# Fitting an antibody to a helix and loop of a transposase

A protein surface that mixes charged and nonpolar groups poses two problems at once: a binder must cover the nonpolar patches closely, and it must leave the polar groups with partners or access to water. The target here, an IS200/IS605 family transposase sequence from Parasutterella, offers such a surface, where a helical stretch runs into a loop rich in lysine and arginine.

Target sequence: MQLSTGSHCVINLKAHLIFVVAYRRKVISSTILERLKEIFADLCLRDQVRPLECSQEEDHVHLLISYPPTICFSNLVRKLKTISSLKICQEFFNQIRRMLWGKRFWTKSYCVI

The binder is an antibody Fv, made of heavy and light variable domains.

Starting design: VH: QVQLVQSGAEVKETGESLNISCKVSGNIDTGDFISWVRQMPGNGLEWMGRILIGRSDTNYRPSFQGHVTISADKSTSTAYLQWRSLKASDTAMYYCARMIFEIDEDTDVIYTYYIWGQGTMVTVSS VL: EIVMTQSPLTLPVTPGAPASISCRSSQSLLFSNGYSYLDWYLQKPGQSPQLLIYLTSKRYSGVPDRFSGSGSGTDFTLKISRVEAEDVGVYYCMQDLDYVDFGQGTRLEIK

Residues are numbered sequentially along each chain, not by an antibody convention. Those marked heavy or light belong to the binder. All structures and binding effects described here come from computation, not experiment.

In the starting model, heavy CDR-H3 lies along target Thr82, Ser85, Leu86, Cys89, Gln90 and Phe93 and reaches the loop. The light chain meets target Arg97, Arg98, Trp101 and Gly102. Each mutant is made from the best design so far and compared with it.

## 1. Heavy Leu52Asn

Heavy Leu52Asn, assessed against the target, gives a predicted gain in affinity. The leucine, in CDR-H2, only grazes target Glu91, and the asparagine has no persistent contact. Elsewhere, heavy Asp108 stops packing against target Arg104. The contacts do not explain the gain, although a small amide may suit this polar margin better than a poorly buried hydrocarbon. The mutation is kept.

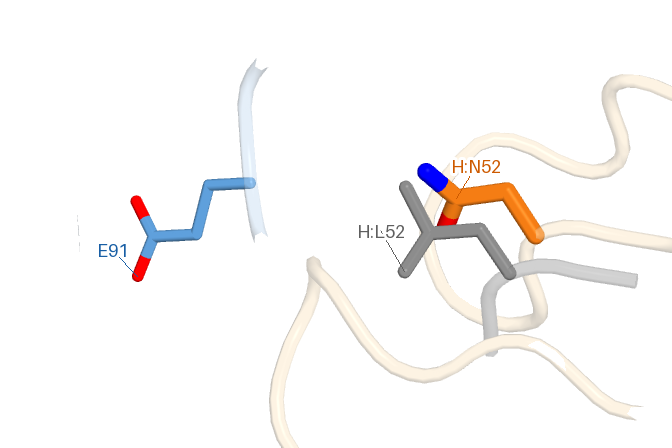
Heavy Leu52Asn beside target Glu91, with the old side chain gray, the new one orange and target residues blue. These views use one predicted model apiece and draw its polar contacts as dashes; the text counts only contacts that most of the models share.

## 2. Heavy Phe33Met

Once heavy Phe33Met is in the sequence, predicted affinity is about the same. Methionine takes over this CDR-H1 position's contact with target Phe93. Heavy Arg50 and Arg55 gain packing against target Phe93 and Phe92, respectively, and heavy Asn52 hydrogen-bonds to the backbone of target Glu91, while light Leu97 loses its backbone hydrogen bond to target Arg97. An aromatic ring appears unnecessary here, but with no net gain the mutation is set aside.

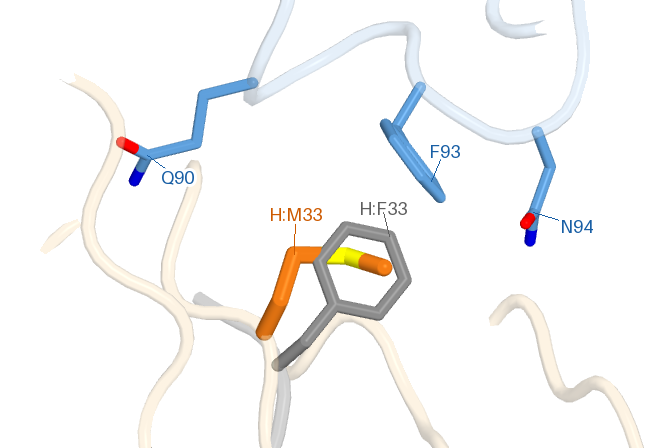
Heavy Phe33Met with target Gln90, Phe93 and Asn94.

## 3. Heavy Ile110Thr

Once heavy Ile110Thr is introduced, the modelled interaction weakens sharply. The isoleucine, in CDR-H3, rests against target Ser85, Cys89 and Trp101. The mutant cannot be placed reliably on the target, so its contacts are unknown. Threonine keeps the branched shape but is smaller and carries a hydroxyl, which probably makes it a poor filling for this largely nonpolar spot. Isoleucine stays.

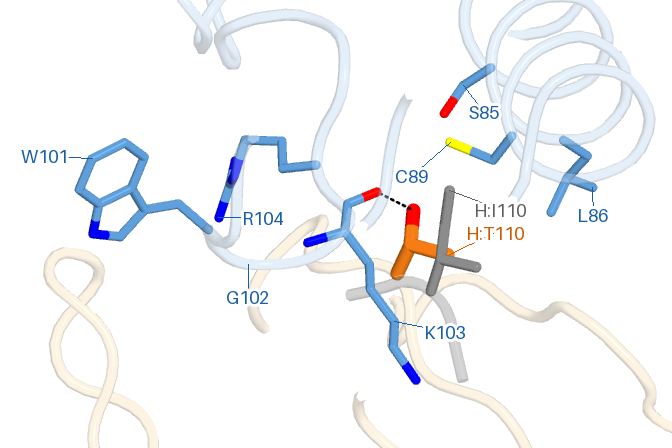
Heavy Ile110Thr with target Ser85, Leu86, Cys89 and the loop from Trp101 to Arg104.

## 4. Heavy Arg55Tyr

With heavy Arg55Tyr, the antibody is expected to bind less strongly. The CDR-H2 arginine makes only glancing contact with target Glu91 and Phe92, and the tyrosine mutant yields no dependable model of the complex. A flexible positive side chain may be useful near the glutamate, though such faint contacts leave the cause uncertain. Arginine is retained.

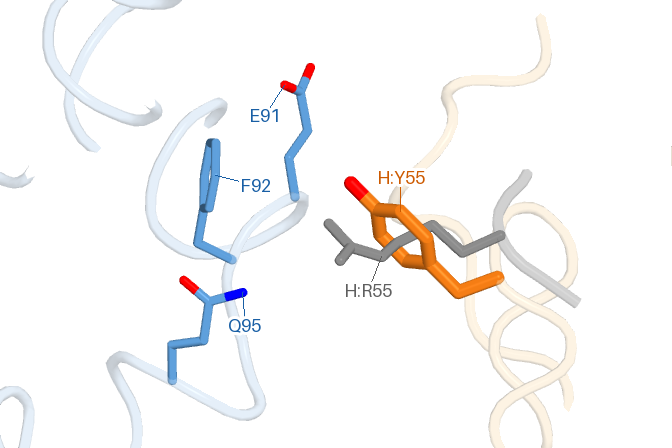
Heavy Arg55Tyr with target Glu91, Phe92 and Gln95.

## 5. Light Leu97Phe

Predicted binding under light Leu97Phe is essentially preserved. This CDR-L3 residue hydrogen-bonds to target Arg97 through its backbone, a bond that survives the exchange. The new ring also lies against target Arg97 and Trp101, but the extra contact brings no evident benefit. The design keeps leucine.

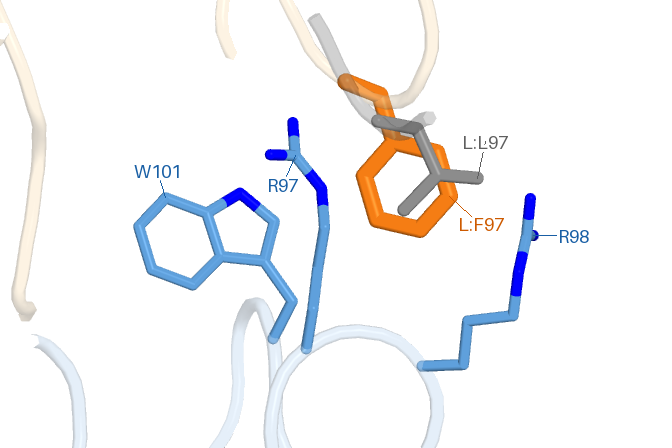
Light Leu97Phe with target Arg97, Arg98 and Trp101.

## 6. Heavy Ile110Leu

The heavy Ile110Leu mutant is predicted to be a much weaker binder than the best design so far. No reliable bound arrangement emerges to show what replaces the isoleucine's contacts with target Ser85, Cys89 and Trp101. Leucine matches isoleucine in size and nonpolar character but branches one carbon farther out. Taken with the threonine result, this suggests that the position needs both nonpolar bulk and a particular shape. The mutation is dropped.

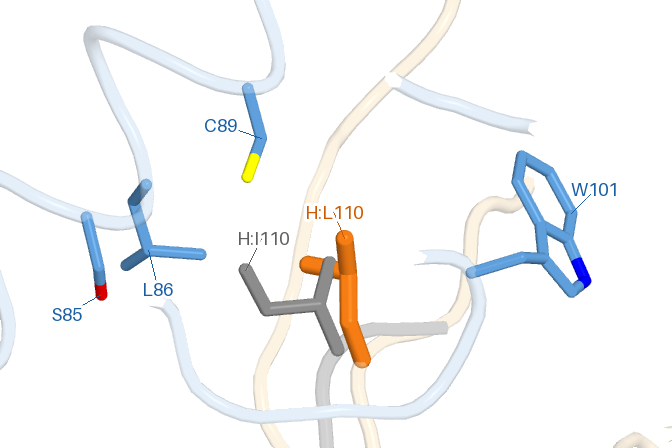
Heavy Ile110Leu with target Ser85, Leu86, Cys89 and Trp101.

## 7. Light Asp98Glu

Light Asp98Glu gives no appreciable change in computed affinity. The CDR-L3 aspartate forms a salt bridge with target Arg97, whereas the longer glutamate pairs with target Arg98. Both keep a backbone hydrogen bond to target Arg97. The adjacent arginines seem to offer equivalent partners for an acid, and aspartate remains.

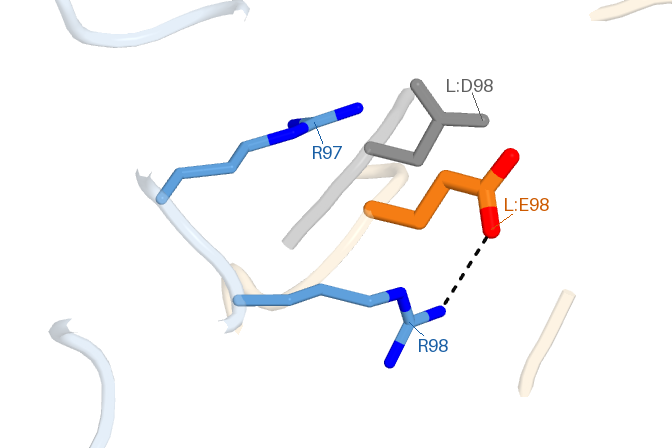
Light Asp98Glu with target Arg97 and Arg98.

## 8. Heavy Arg50Lys

With heavy Arg50Lys in place, predicted affinity is lower. The CDR-H2 arginine sits close to the like charge of target Arg97. Lysine keeps that charge, and the mutant's position on the target is too uncertain to interpret. Arginine's flat guanidinium group may provide packing or support that an amine cannot, but the contacts do not settle this. Arginine stays.

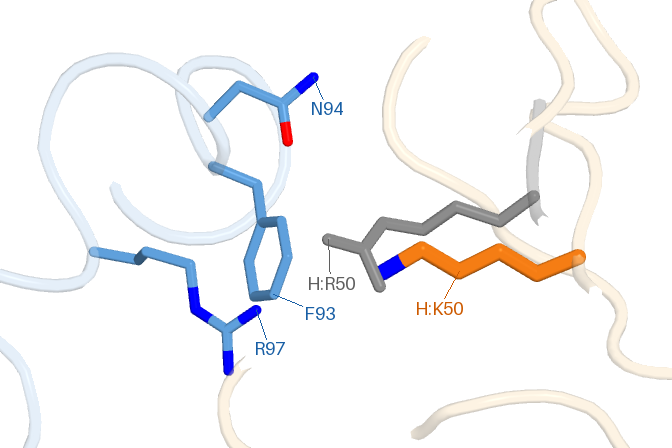
Heavy Arg50Lys with target Phe93, Asn94 and Arg97.

## 9. Heavy Phe33Ile

Once heavy Phe33Ile is introduced, the modelled interaction strengthens greatly. Isoleucine still contacts target Phe93, now joined by heavy Arg50, and heavy Asn52 hydrogen-bonds to the backbone of target Gln90 and Glu91. Heavy Phe101 and Ile110 lose contact with target Trp101, and light Leu97 loses its backbone bond to target Arg97.

Methionine produced several of the same shifts without a gain, so removing the ring is not enough. The compact, less flexible isoleucine may let its neighbors settle more closely on the helix, as the added bond to target Gln90 suggests. The mutation is carried forward.

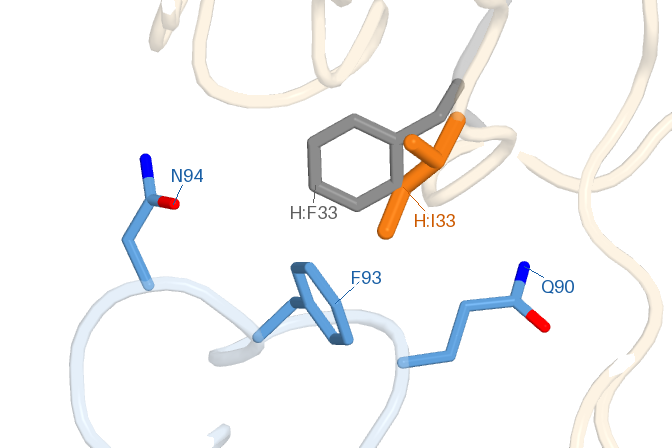
Heavy Phe33Ile with target Gln90, Phe93 and Asn94.

## 10. Heavy Asp108Leu

Given heavy Asp108Leu, the antibody is expected to bind more strongly. The CDR-H3 aspartate formed a salt bridge with target Lys108 in the starting model, but by now only brushes that residue and target Arg104. Leucine packs against target Lys81, Arg104 and Trp106. Heavy Glu105 also gains contact with target Thr82, and light Asn33 hydrogen-bonds to the backbone of target Gly102.

Lysine and arginine carry hydrocarbon stems beneath their charges. Together with the tryptophan, these plausibly form a patch better served by a fitting nonpolar group than by a loosely paired acid. Leucine is adopted.

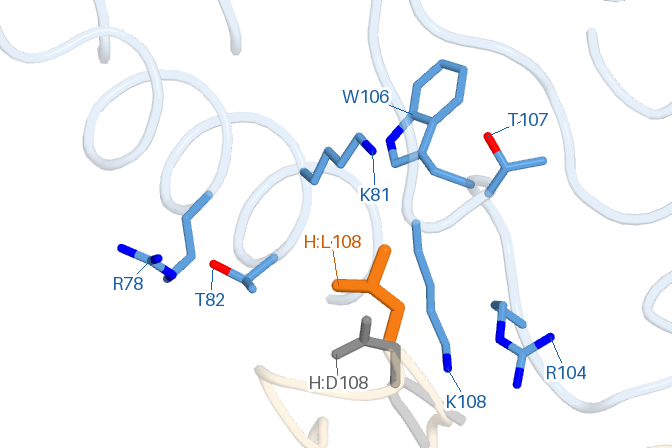
Heavy Asp108Leu with target Lys81, Arg104, Trp106 and Lys108 among the surrounding residues.

## 11. Heavy Phe101Leu

Predicted binding under heavy Phe101Leu is severely impaired. The CDR-H3 phenylalanine spans target Cys89, Gln90 and Phe93. Leucine keeps Cys89 and Gln90 and picks up target Leu86, but no longer reaches Phe93, while heavy Ile110 loses contact with target Ser85. The ring probably supplies both an aromatic partner and the bulk that seats CDR-H3 on the helix. Phenylalanine is retained.

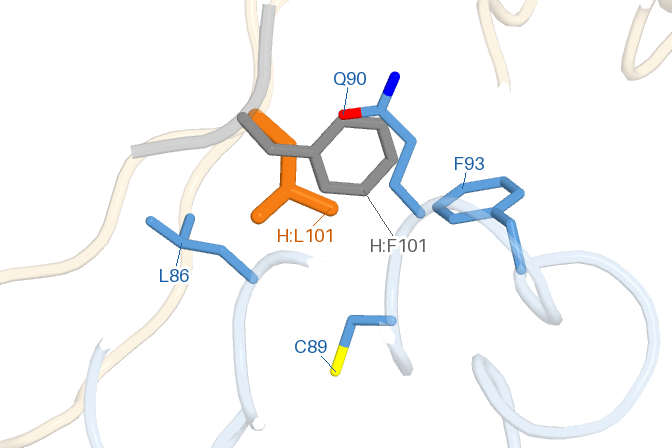
Heavy Phe101Leu with target Leu86, Cys89, Gln90 and Phe93.

## 12. Light Phe31Glu

The light Phe31Glu mutant is computed to be a stronger binder than the best design so far. The CDR-L1 phenylalanine lies against target Trp101 and Lys103. Glutamate keeps only the lysine contact, and neighboring light Ser32 gains a hydrogen bond to the backbone of target Gly102. No salt bridge appears, but a negative charge may suit this basic loop, and losing the ring may let CDR-L1 approach its backbone. The mutation is kept.

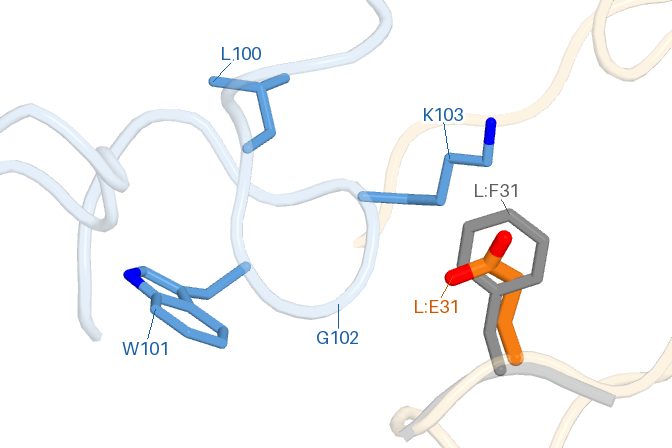
Light Phe31Glu with target Leu100, Trp101, Gly102 and Lys103.

## 13. Heavy Asp57His

Heavy Asp57His gives a large loss in predicted affinity. The CDR-H2 aspartate hydrogen-bonds to target Gln95, while histidine instead rests against target Asn94. Farther away, heavy Thr107 and Ile110 lose backbone hydrogen bonds to target Arg104 and Lys103, respectively, and heavy Val109 leaves Arg104. New contacts from heavy Arg55, heavy Leu108 and light Glu31 do not compensate. Losing the short carboxylate may shift the whole binder enough to loosen its hold on the loop. Aspartate stays.

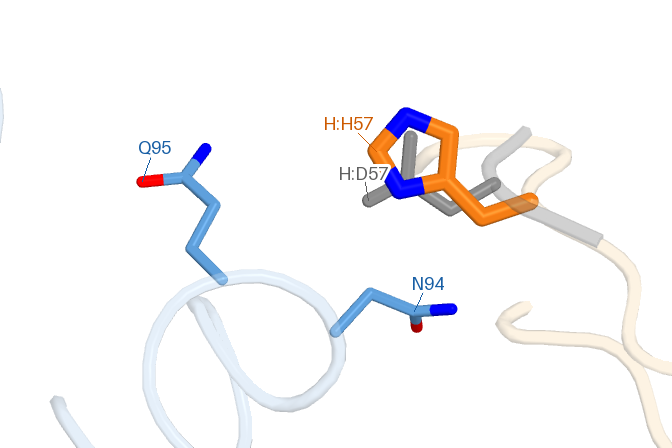
Heavy Asp57His with target Asn94 and Gln95.

## 14. Heavy Leu108Ile

Once heavy Leu108Ile is in the sequence, computed affinity is much lower. In the best design so far, the leucine reaches target Lys81 and Trp106. Isoleucine meets target Arg104 instead. Heavy Glu105 parts from target Thr82 and heavy Val109 from target Arg104, although light Glu31 and Tyr37 gain contacts with target Gly102. Nonpolar character alone seems insufficient: branching next to the backbone may shorten the useful reach or distort CDR-H3. Leucine remains.

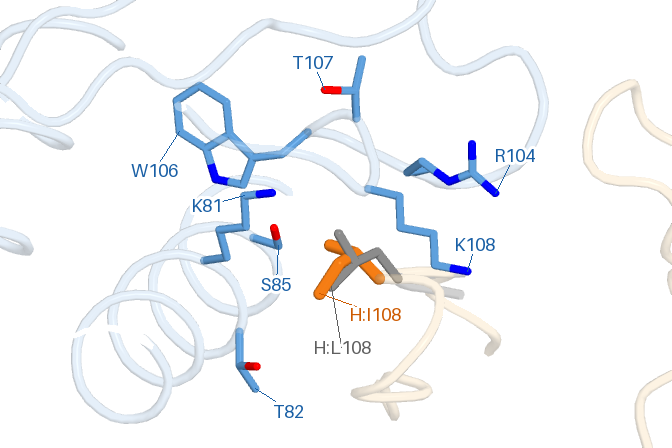
Heavy Leu108Ile with target Lys81, Arg104 and Trp106 among the surrounding residues.

## 15. Heavy Glu102Phe

Once heavy Glu102Phe is introduced, the predicted interaction weakens markedly. Both side chains at this CDR-H3 position merely skim target Leu86. Heavy Leu108 gains contact with target Arg104, and heavy Asn59 loses a hydrogen bond to target Asn94. These small shifts do not account well for so large a loss. The glutamate may support the shape of CDR-H3 or help offset the target's positive charge. It is retained.

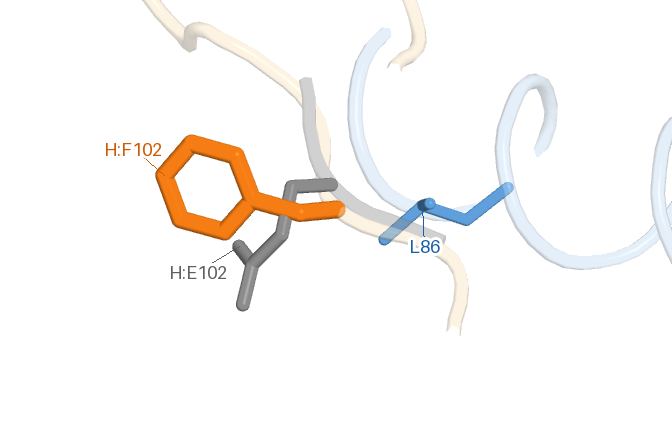
Heavy Glu102Phe beside target Leu86.

## What this target wants from a binder

The best design overall carries heavy Phe33Ile + Leu52Asn + Asp108Leu and light Phe31Glu. It is predicted to bind far more strongly than the starting design, and its interface is modelled with confidence.

Final design: VH: QVQLVQSGAEVKETGESLNISCKVSGNIDTGDIISWVRQMPGNGLEWMGRINIGRSDTNYRPSFQGHVTISADKSTSTAYLQWRSLKASDTAMYYCARMIFEIDEDTLVIYTYYIWGQGTMVTVSS VL: EIVMTQSPLTLPVTPGAPASISCRSSQSLLESNGYSYLDWYLQKPGQSPQLLIYLTSKRYSGVPDRFSGSGSGTDFTLKISRVEAEDVGVYYCMQDLDYVDFGQGTRLEIK

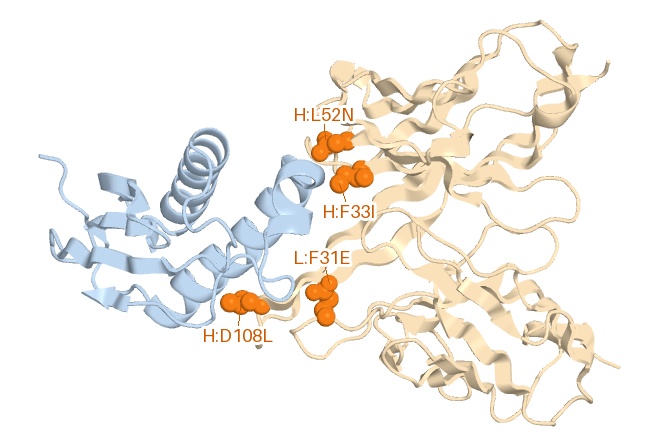
The final complex, with the target pale blue, the binder pale orange and side chains that differ from the start as orange spheres.

The predictions favor precisely shaped nonpolar side chains along the helix and its junction with the loop. Target Phe93 is best met by isoleucine at heavy 33 and an aromatic ring at heavy 101. Target Ser85 and Cys89 favor isoleucine at heavy 110, while Lys81 and Trp106 favor leucine at heavy 108.

Around this core, the predictions favor polar residues: heavy Asn52 by the backbone of target Gln90 and Glu91, heavy Asp57 at target Gln95, and light Glu31 beside target Lys103. Either acid serves at light 98, opposite target Arg97 and Arg98. Heavy Arg50, Arg55 and Glu102 are also preferred to the replacements tried, for less certain reasons.

The changes to avoid, on these predictions, are swapping leucine and isoleucine at heavy 108 or 110, putting threonine at heavy 110, removing the ring at heavy 101, and placing rings at the polar positions heavy 55, 57 and 102. Extra packing on target Trp101 brings no evident reward.